The target is a DUF1795 domain-containing protein from Tannerella sp. oral taxon 808: MSRANVILATLLALSMVVSYASCNGQISKGEAPAGMHEETFQGFTFLCPDVMKRIEPNKAGEVEIARYYTFRGTDLANALLCSVDDAEQEFTPEVGRQLVKEMESESPSYKEESQLLKDGLVMTIERIEPGETETIYTTLRLLCKGKKRFWINYSYTESNTDVLAKYADAVINSMKAAD

The starting binder is a 70-residue minibinder: MTYREKREEAIEAVKEIADEYKERGTNEEAIDEVLFQGLQFLVKNFSPPKSIDLADDVLSYVLDYVNENS

Here is the predicted structure of the unmutated complex.
């Protein structure tokens, strides 16, 4: 069995681990899976792994337009980043295609796949930062409601795959506008 | 403006945040300020998706800068 076949089997197994731990890949409507909790940010909700901690503001009165949750202190390669912004126009397939084009990297150290959704997009990214050898895996999702855009980047390093990869699908698929 | 030029502009702005705080606080307080205020600055001034690409890179760089000058 080649190394490529072993790698493929490992990636498939990680996807199925989320399914097994999350009742066959279904994320229930009001109950968080074990090891996760619901977060609310600017009119949207999502599931966040308990092992990721919110970076809190130092000063009262500061406006929070984006938020980090990190696995270990200031390690931003193993983090969940979320933000909300306003679009000039509502999401359409054409808007989605333009966003994908804008986000695609020309760098050979980036490998990207994208999928357009009815109300946004999902992009998966594998990258190696300059001067580094370790791969960073990112799943990014945009969820649009009207002209509001909710963004999540969920990232982890190759070395933390065994702990963090299992949460990616739950984080991304749980994104919704709050009631 | 190229990614490299945006990165340099962002780094300079976030370093000013860090430098201002080092005069009044500890390195821990400067690190916390860079993480929070730096992120808000990047998202405000470089709007998604660009700010998302820059945040990890720029904040990590400036955090290293703060730690090296402690």
């Amino acid at each position: 069995m080649s190394r490529a076949n072993v790698i493929l089997a490992t990636l498939l197994a990680l996807s199925m681990v989320v399914s097994y731990a999350s009742c066959n890949g279904q994320i229930s409507k009001g109950e968080a899976p074990a090891g996760m909790h619901e977060e609310t940010f600017q009119g949207f909700t999502f599931l966040c792994p308990d092992v990721m901690k919110r970076i809190e503001p130092n000063k009262a009165g500061e406006v929070e337009i984006a938020r980090y949750y990190t696995f270990r202190g200031t390690d931003l390669a193993n983090a969940l980043l979320c933000s909300v912004d306003d679009a000039e126009q509502e999401f359409t397939p054409e808007v989605g295609r333009q966003l994908v084009k804008e986000m695609e990297s020309e760098s050979p150290s980036y490998k990207e796949e994208s999928q357009l959704l009815k109300d946004g997009l999902v992009m998966t990214i594998e990258r190696i930062e300059p001067g580094e050898t370790e791969t960073i895996y990112t799943t990014l999702r945009l969820l649009c409601k009207g002209k509001k855009r909710f963004w999540i980047n969920y990232s982890y390093t190759e070395s933390n795959t065994d702990v963090l990869a299992k949460y990616a699908d739950a984080v991304i698929n749980s994104m919704k506008a709050a009631d | 403006m190229t990614y490299r030029e945006k990165r340099e502009e962002a780094i300079e702005a976030v370093k000013e945040i860090a430098d201002e705080y080092k005069e009044r606080g500890t390195n821990e307080e400067a690190i916390d300020e860079v993480l929070f205020q730096g992120l808000q600055f990047l998202v405000k001034n470089f709007s998604p998706p660009k700010s998302i690409d820059l945040a990890d890179d720029v904040l990590s760089y400036v955090l290293d800068y703060v730690n090296e000058n402690s």

The site is a face of β-strands bordered by loops. The binder's second helix lies along target residues Glu62 to Tyr68, while its third runs from the target's Met103 and Trp151, past Leu81, to the loop bearing Thr74 and Leu76. All structures and outcomes here are computed predictions, and no binding has been measured. Each mutant is compared with the reference, the best design up to that point.

## Mutant 1: position 56

Valine goes in place of Asp56, which forms a salt bridge with the target's Arg127 and a backbone hydrogen bond to its Tyr68. The swap is predicted to be neutral, and the starting design remains the reference. Valine only grazes these residues and target Leu76. The aspartate's bonds seem dispensable, although new contacts from binder Asp32 and Gln40 may compensate.

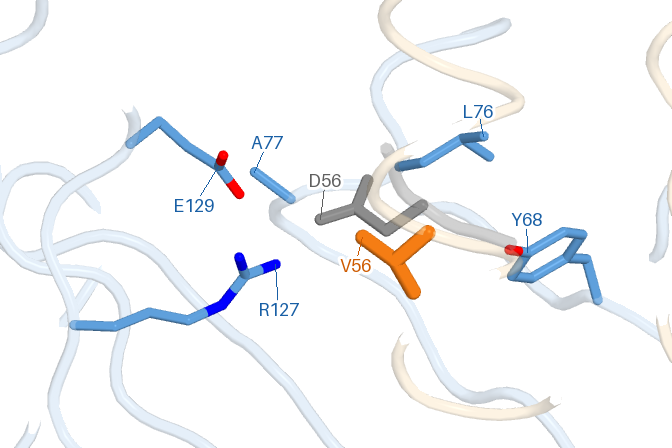
Valine (orange) in place of Asp56 (gray), with target Tyr68, Leu76 and Arg127 (blue). Dashes in these pictures mark polar contacts in a single prediction; the text counts only contacts that most of the models share.

## Mutant 2: position 59

Tyrosine stands in place of Leu59, a third-helix residue resting on target Tyr68 and Leu76. Predicted binding is far weaker. No reliable complex emerges; the larger, polar-tipped ring may not fit this hydrophobic patch.

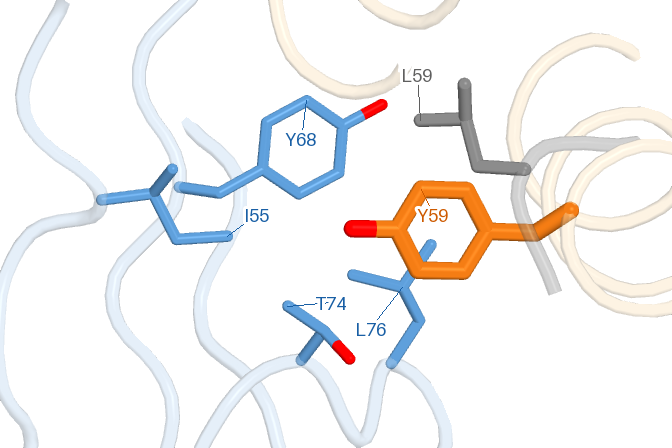
Tyrosine in place of Leu59, near target Tyr68, Thr74 and Leu76.

## Mutant 3: positions 33 and 40

The second helix takes lysine in place of Glu33, which hydrogen-bonds to target Asn58, and methionine in place of Gln40, which bonds to the target backbone at Ile65 and Ala66. The pair is expected to reduce affinity greatly, and the binder's placement becomes uncertain. Methionine cannot reproduce an amide's hydrogen bonds, but the charge reversal may also contribute.

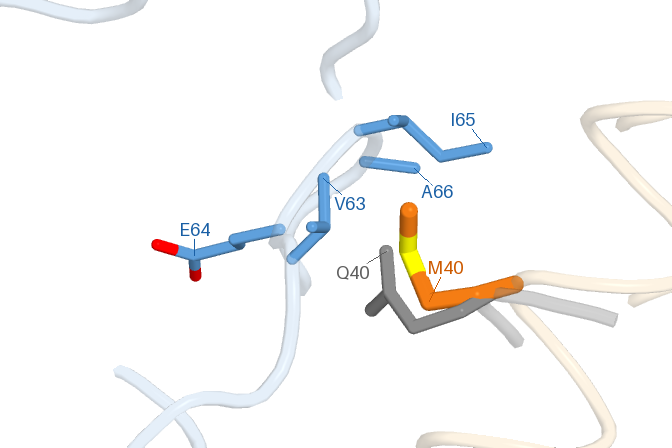
Methionine in place of Gln40, overlaid on the reference pose beside target Ile65 and Ala66.

## Mutant 4: positions 32 and 55

This mutant has glutamate in place of Asp32, which has no steady partner, and glycine in place of Ala55, which brushes target Tyr68, Leu76 and Leu81. It comes out behind in the prediction. Glutamate skims target Ile55 and Thr74, and glycine loses touch with Leu81. Such small changes explain little, though glycine may destabilize the third helix.

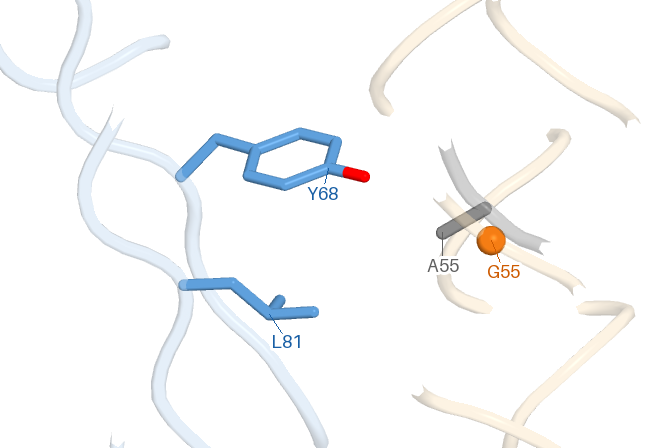
Glycine in place of Ala55, with target Tyr68 and Leu81.

## Mutant 5: position 40

Asparagine in place of Gln40 shortens the side chain that bonds to the backbone of target Ile65 and Ala66. The swap is predicted to impair binding severely, leaving no dependable binding mode. Because the amide is retained, reach is the likely issue: backbone partners can hardly move to meet a shorter side chain.

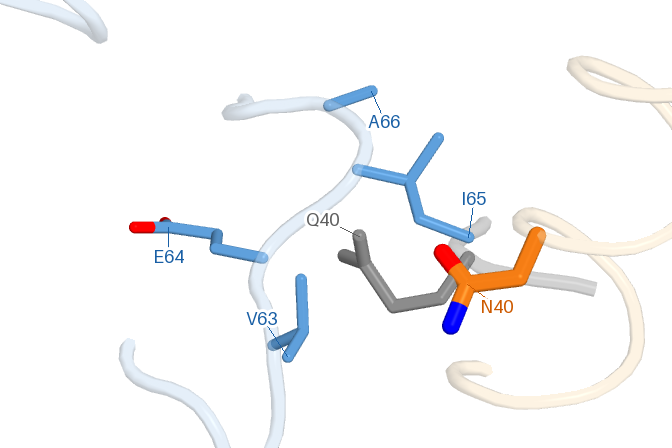
Asparagine in place of Gln40, beside target Glu64, Ile65 and Ala66.

## Mutant 6: positions 36 and 63

Tryptophan goes in place of Phe36, which lies against target Pro57, Glu62 and Glu64, and glutamine in place of Leu63, which meets target Thr74. The combination is predicted to be strongly deleterious. The model cannot settle on a pose, so an oversized ring and a lost nonpolar contact both remain possible causes.

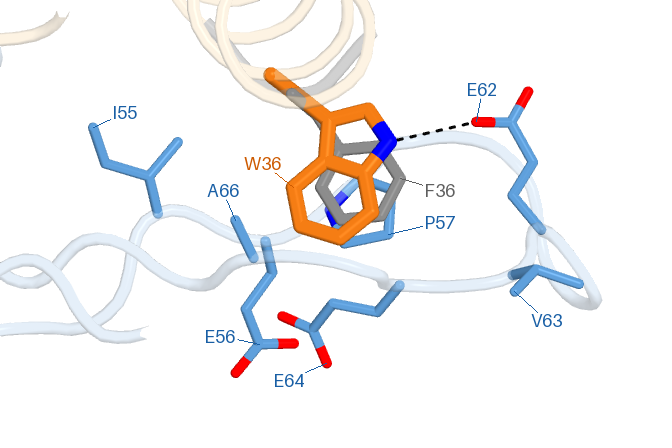
Tryptophan in place of Phe36, among target Pro57, Glu62 and Glu64.

## Mutant 7: positions 49 and 59

The third helix receives glycine in place of Pro49, which sits on target Met103 and Trp151, and alanine in place of Leu59, which covers target Tyr68 and Leu76. The mutant falls far behind in the prediction, with no trustworthy pose. Both swaps remove nonpolar surface and glycine adds flexibility, so either could be responsible.

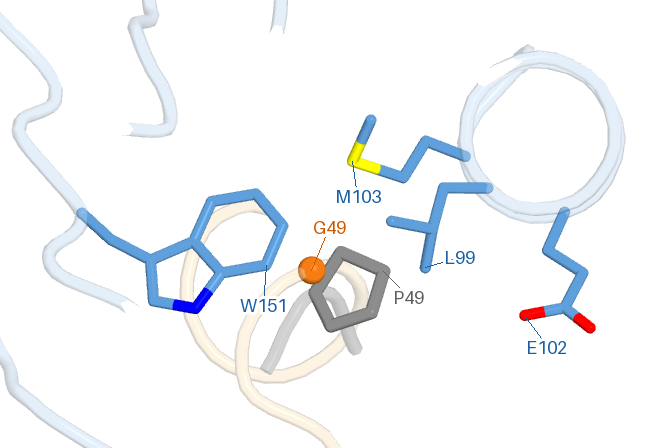
Glycine in place of Pro49, near target Met103 and Trp151.

## Mutant 8: position 36

Valine stands in place of Phe36, the ring against target Pro57, Glu62 and Glu64. Expected affinity drops sharply, and the binder has no well-defined position. A short, branched side chain probably cannot span the surface formed by the proline and the glutamates' methylene groups.

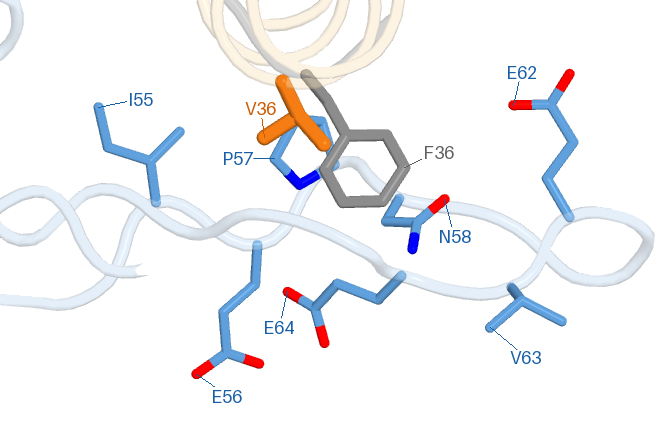
Valine in place of Phe36, facing target Pro57, Glu62 and Glu64.

## Mutant 9: position 39

Valine goes in place of Leu39, which nestles among target Ala66, Arg67, Tyr68 and Leu81. Predicted binding is much weaker. Only a glancing contact with Ala66 survives, suggesting that this position needs leucine's length as well as its hydrophobicity.

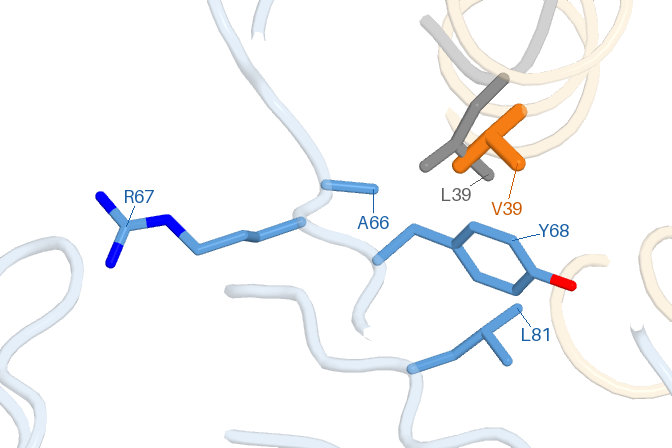
Valine in place of Leu39, with target Ala66, Arg67, Tyr68 and Leu81.

## Mutant 10: positions 33 and 56

Glutamine in place of Glu33, the partner of target Asn58, accompanies arginine in place of Asp56, the partner of target Arg127 and Tyr68. The pair is predicted to improve binding and becomes the reference.

Gln33 rests against Asn58. Arg56 keeps the backbone bond to Tyr68, lies along target Leu76, Ala77 and Ile136, hydrogen-bonds to target Ser155 and forms a salt bridge with target Glu129. These gains plausibly outweigh repulsion from nearby Arg127, although neither swap is tested alone.

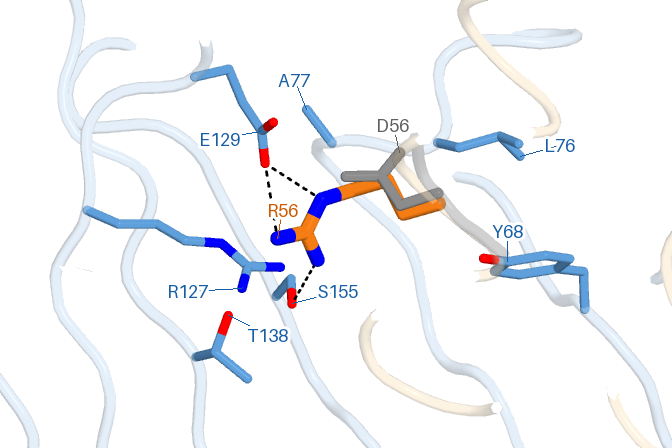
Arginine in place of Asp56, among target Tyr68, Leu76, Arg127, Glu129 and Ser155.

## Mutant 11: positions 59 and 63

The new reference takes tyrosine in place of Leu59, still on target Tyr68 and Leu76, and alanine in place of Leu63, now just brushing target Thr74. A large loss of affinity is expected, and no convincing complex forms. Tyrosine alone behaves similarly in mutant 2, so it probably suffices here.

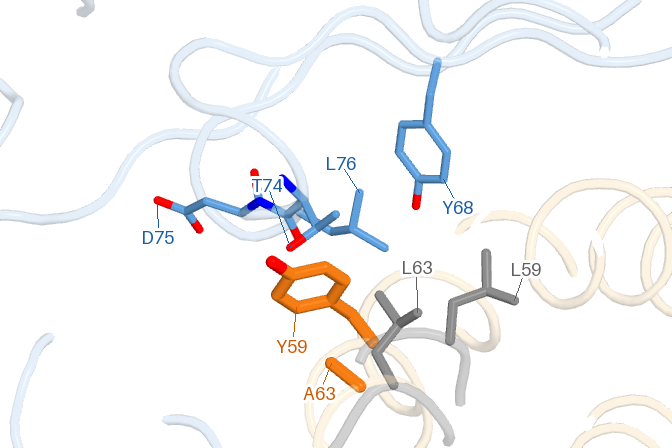
Tyrosine and alanine in place of Leu59 and Leu63, overlaid on the reference pose near target Tyr68, Thr74 and Leu76.

## Mutant 12: positions 36 and 57

Tryptophan stands in place of Phe36, whose partners now include target Glu56, and arginine in place of Asp57, which lies near the like-charged target Glu129. Together they are predicted to impair binding greatly.

Tryptophan keeps the ring's contacts except Glu56. Arg57 pairs with Glu129 but approaches target Arg127, and binder Arg56 loses its bond to target Tyr68 and its contact with Ala77. A new salt bridge may be worth little if it disturbs a neighbor, though the bulkier ring is also suspect.

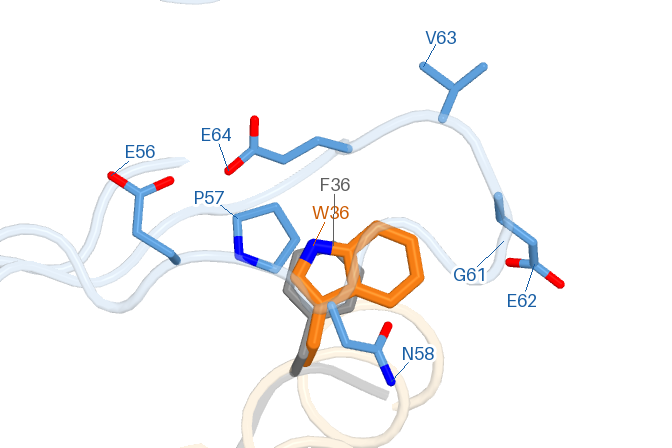
Tryptophan in place of Phe36, beside target Glu56, Pro57, Glu62 and Glu64.

## Mutant 13: positions 50 and 52

Arginine goes in place of Lys50, which grazes target Glu102, and threonine in place of Ile52, which sits on target Leu81, Leu140, Trp151 and Asn153. Predicted binding is weaker. Arginine gains packing and a hydrogen bond at target Met103, but threonine loses Leu140 and Trp151. The lost hydrophobic contact probably dominates.

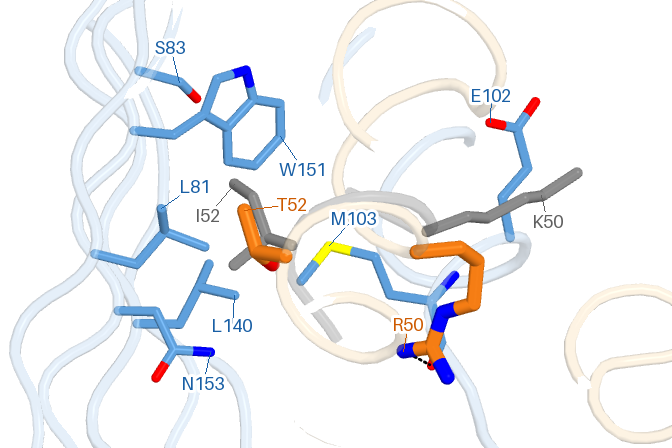
Threonine and arginine in place of Ile52 and Lys50, with target Leu81, Met103, Leu140 and Trp151.

## Mutant 14: position 37

Tyrosine stands in place of Gln37, which hydrogen-bonds to target Glu62. The swap is predicted to be deleterious. Tyrosine keeps that bond and also leans on the glutamate, so the contacts do not explain the loss.

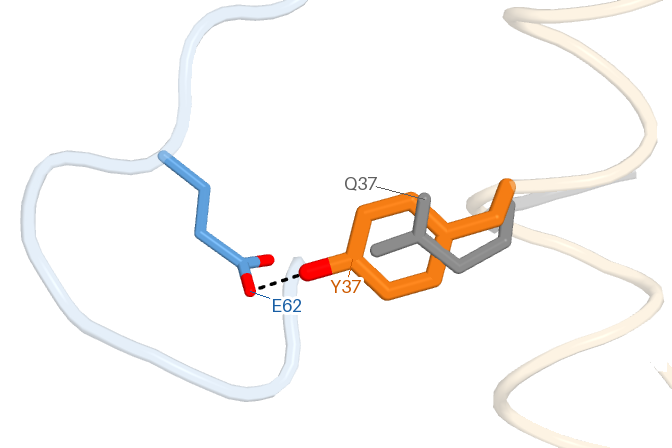
Tyrosine in place of Gln37, next to target Glu62.

## Mutant 15: positions 50 and 56

This mutant carries glutamate in place of Lys50, near target Glu102, and lysine in place of Arg56, which spans target Leu76, Ile136 and Glu129. It comes out behind in the prediction. Glutamate finds no steady partner, and lysine trades arginine's contacts for a hydrogen bond to target Asn153. Positive charge alone seems not to replace arginine, though repulsion between the new glutamate and Glu102 could contribute.

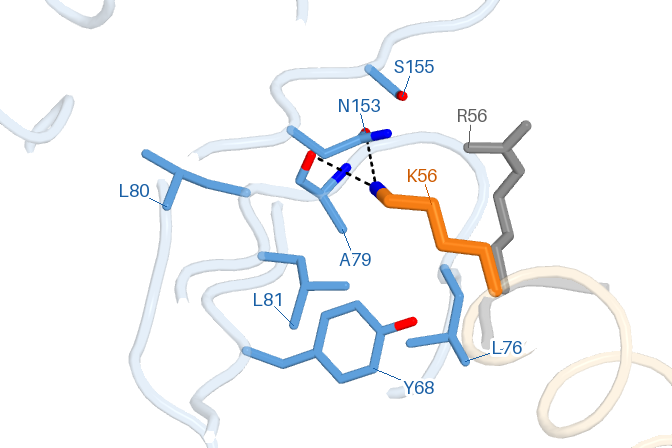
Lysine in place of Arg56, near target Tyr68, Leu76, Asn153 and Ser155.

## Mutant 16: position 52

Phenylalanine goes in place of Ile52, over target Leu81, Leu140, Trp151 and Asn153. The swap is expected to enhance affinity and joins Gln33 and Arg56 in the reference. The ring meets the same partners and presumably fills the space among them more completely. The predicted gain comes even though Arg56 loses its backbone bond to target Tyr68.

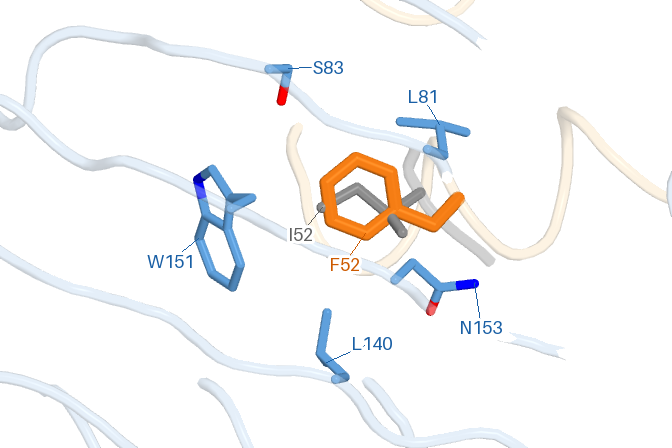
Phenylalanine in place of Ile52, among target Leu81, Leu140, Trp151 and Asn153.

## Mutant 17: positions 36 and 55

Tyrosine stands in place of Phe36, on target Glu56, Pro57, Glu62 and Glu64, and glutamine in place of Ala55, lightly touching target Tyr68, Leu76 and Leu81. Predicted binding is far weaker. Tyrosine retains only Pro57 and Glu64, glutamine just reaches Leu81, and binder Asp32 loses its backbone bond to target Asn58. The hydroxyl may displace the ring, and glutamine may be too large for its position.

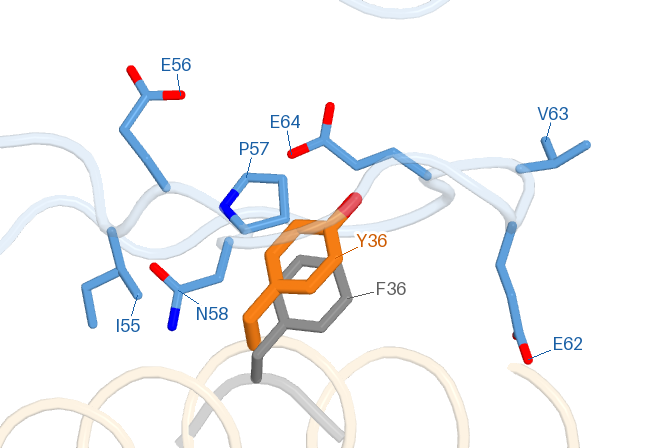
Tyrosine in place of Phe36, with target Glu56, Pro57, Glu62 and Glu64.

## Mutant 18: positions 35 and 36

Isoleucine in place of Leu35, which contacts target Ile55, Thr74 and Leu76, accompanies tyrosine in place of Phe36, the ring on target Pro57 and nearby glutamates. The pair is expected to reduce affinity. Isoleucine adds target Tyr68 to leucine's partners, but tyrosine again loses Glu56 and Glu62, and the bond to target Asn58 again disappears. The repetition points toward tyrosine without isolating it.

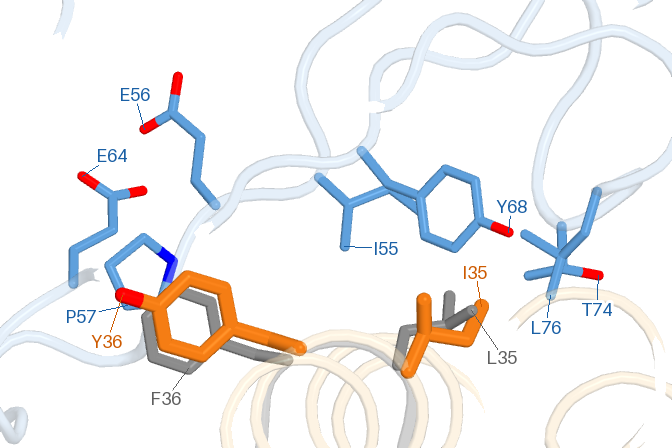
Tyrosine and isoleucine in place of Phe36 and Leu35, near target Ile55, Pro57, Glu64 and Tyr68.

## The resulting design

The best design is mutant 16, which carries Gln33, Phe52 and Arg56 and comes out far ahead of the start in the prediction: MTYREKREEAIEAVKEIADEYKERGTNEEAIDQVLFQGLQFLVKNFSPPKSFDLARDVLSYVLDYVNENS

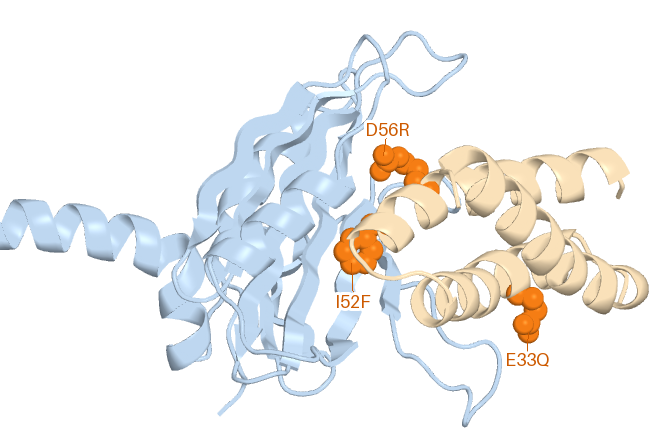
The final complex, with the target pale blue, the binder pale orange and the changed side chains Gln33, Phe52 and Arg56 as orange spheres.

On the binder's second helix, the predictions favor a close match of size and reach: phenylalanine at 36 against the target's Pro57 loop, leucine at 39 extending to target Tyr68 and Leu81, and glutamine at 40 bonding to the target backbone. A shorter side chain at any of these is predicted to be very costly. Glutamine is preferred to tyrosine at 37, and every mutant with tryptophan or tyrosine at 36 falls behind, though always with a second swap.

On the third helix, they favor phenylalanine at 52 for the hydrophobic patch around target Trp151, and leucine over tyrosine at 59. Paired swaps suggest, less firmly, keeping proline at 49 and alanine at 55, and using arginine at 56, alongside Gln33, to combine packing with a salt bridge to target Glu129. Above all, the predictions argue against trimming the nonpolar anchors, or counting on an added hydrogen bond or salt bridge to make up for lost packing.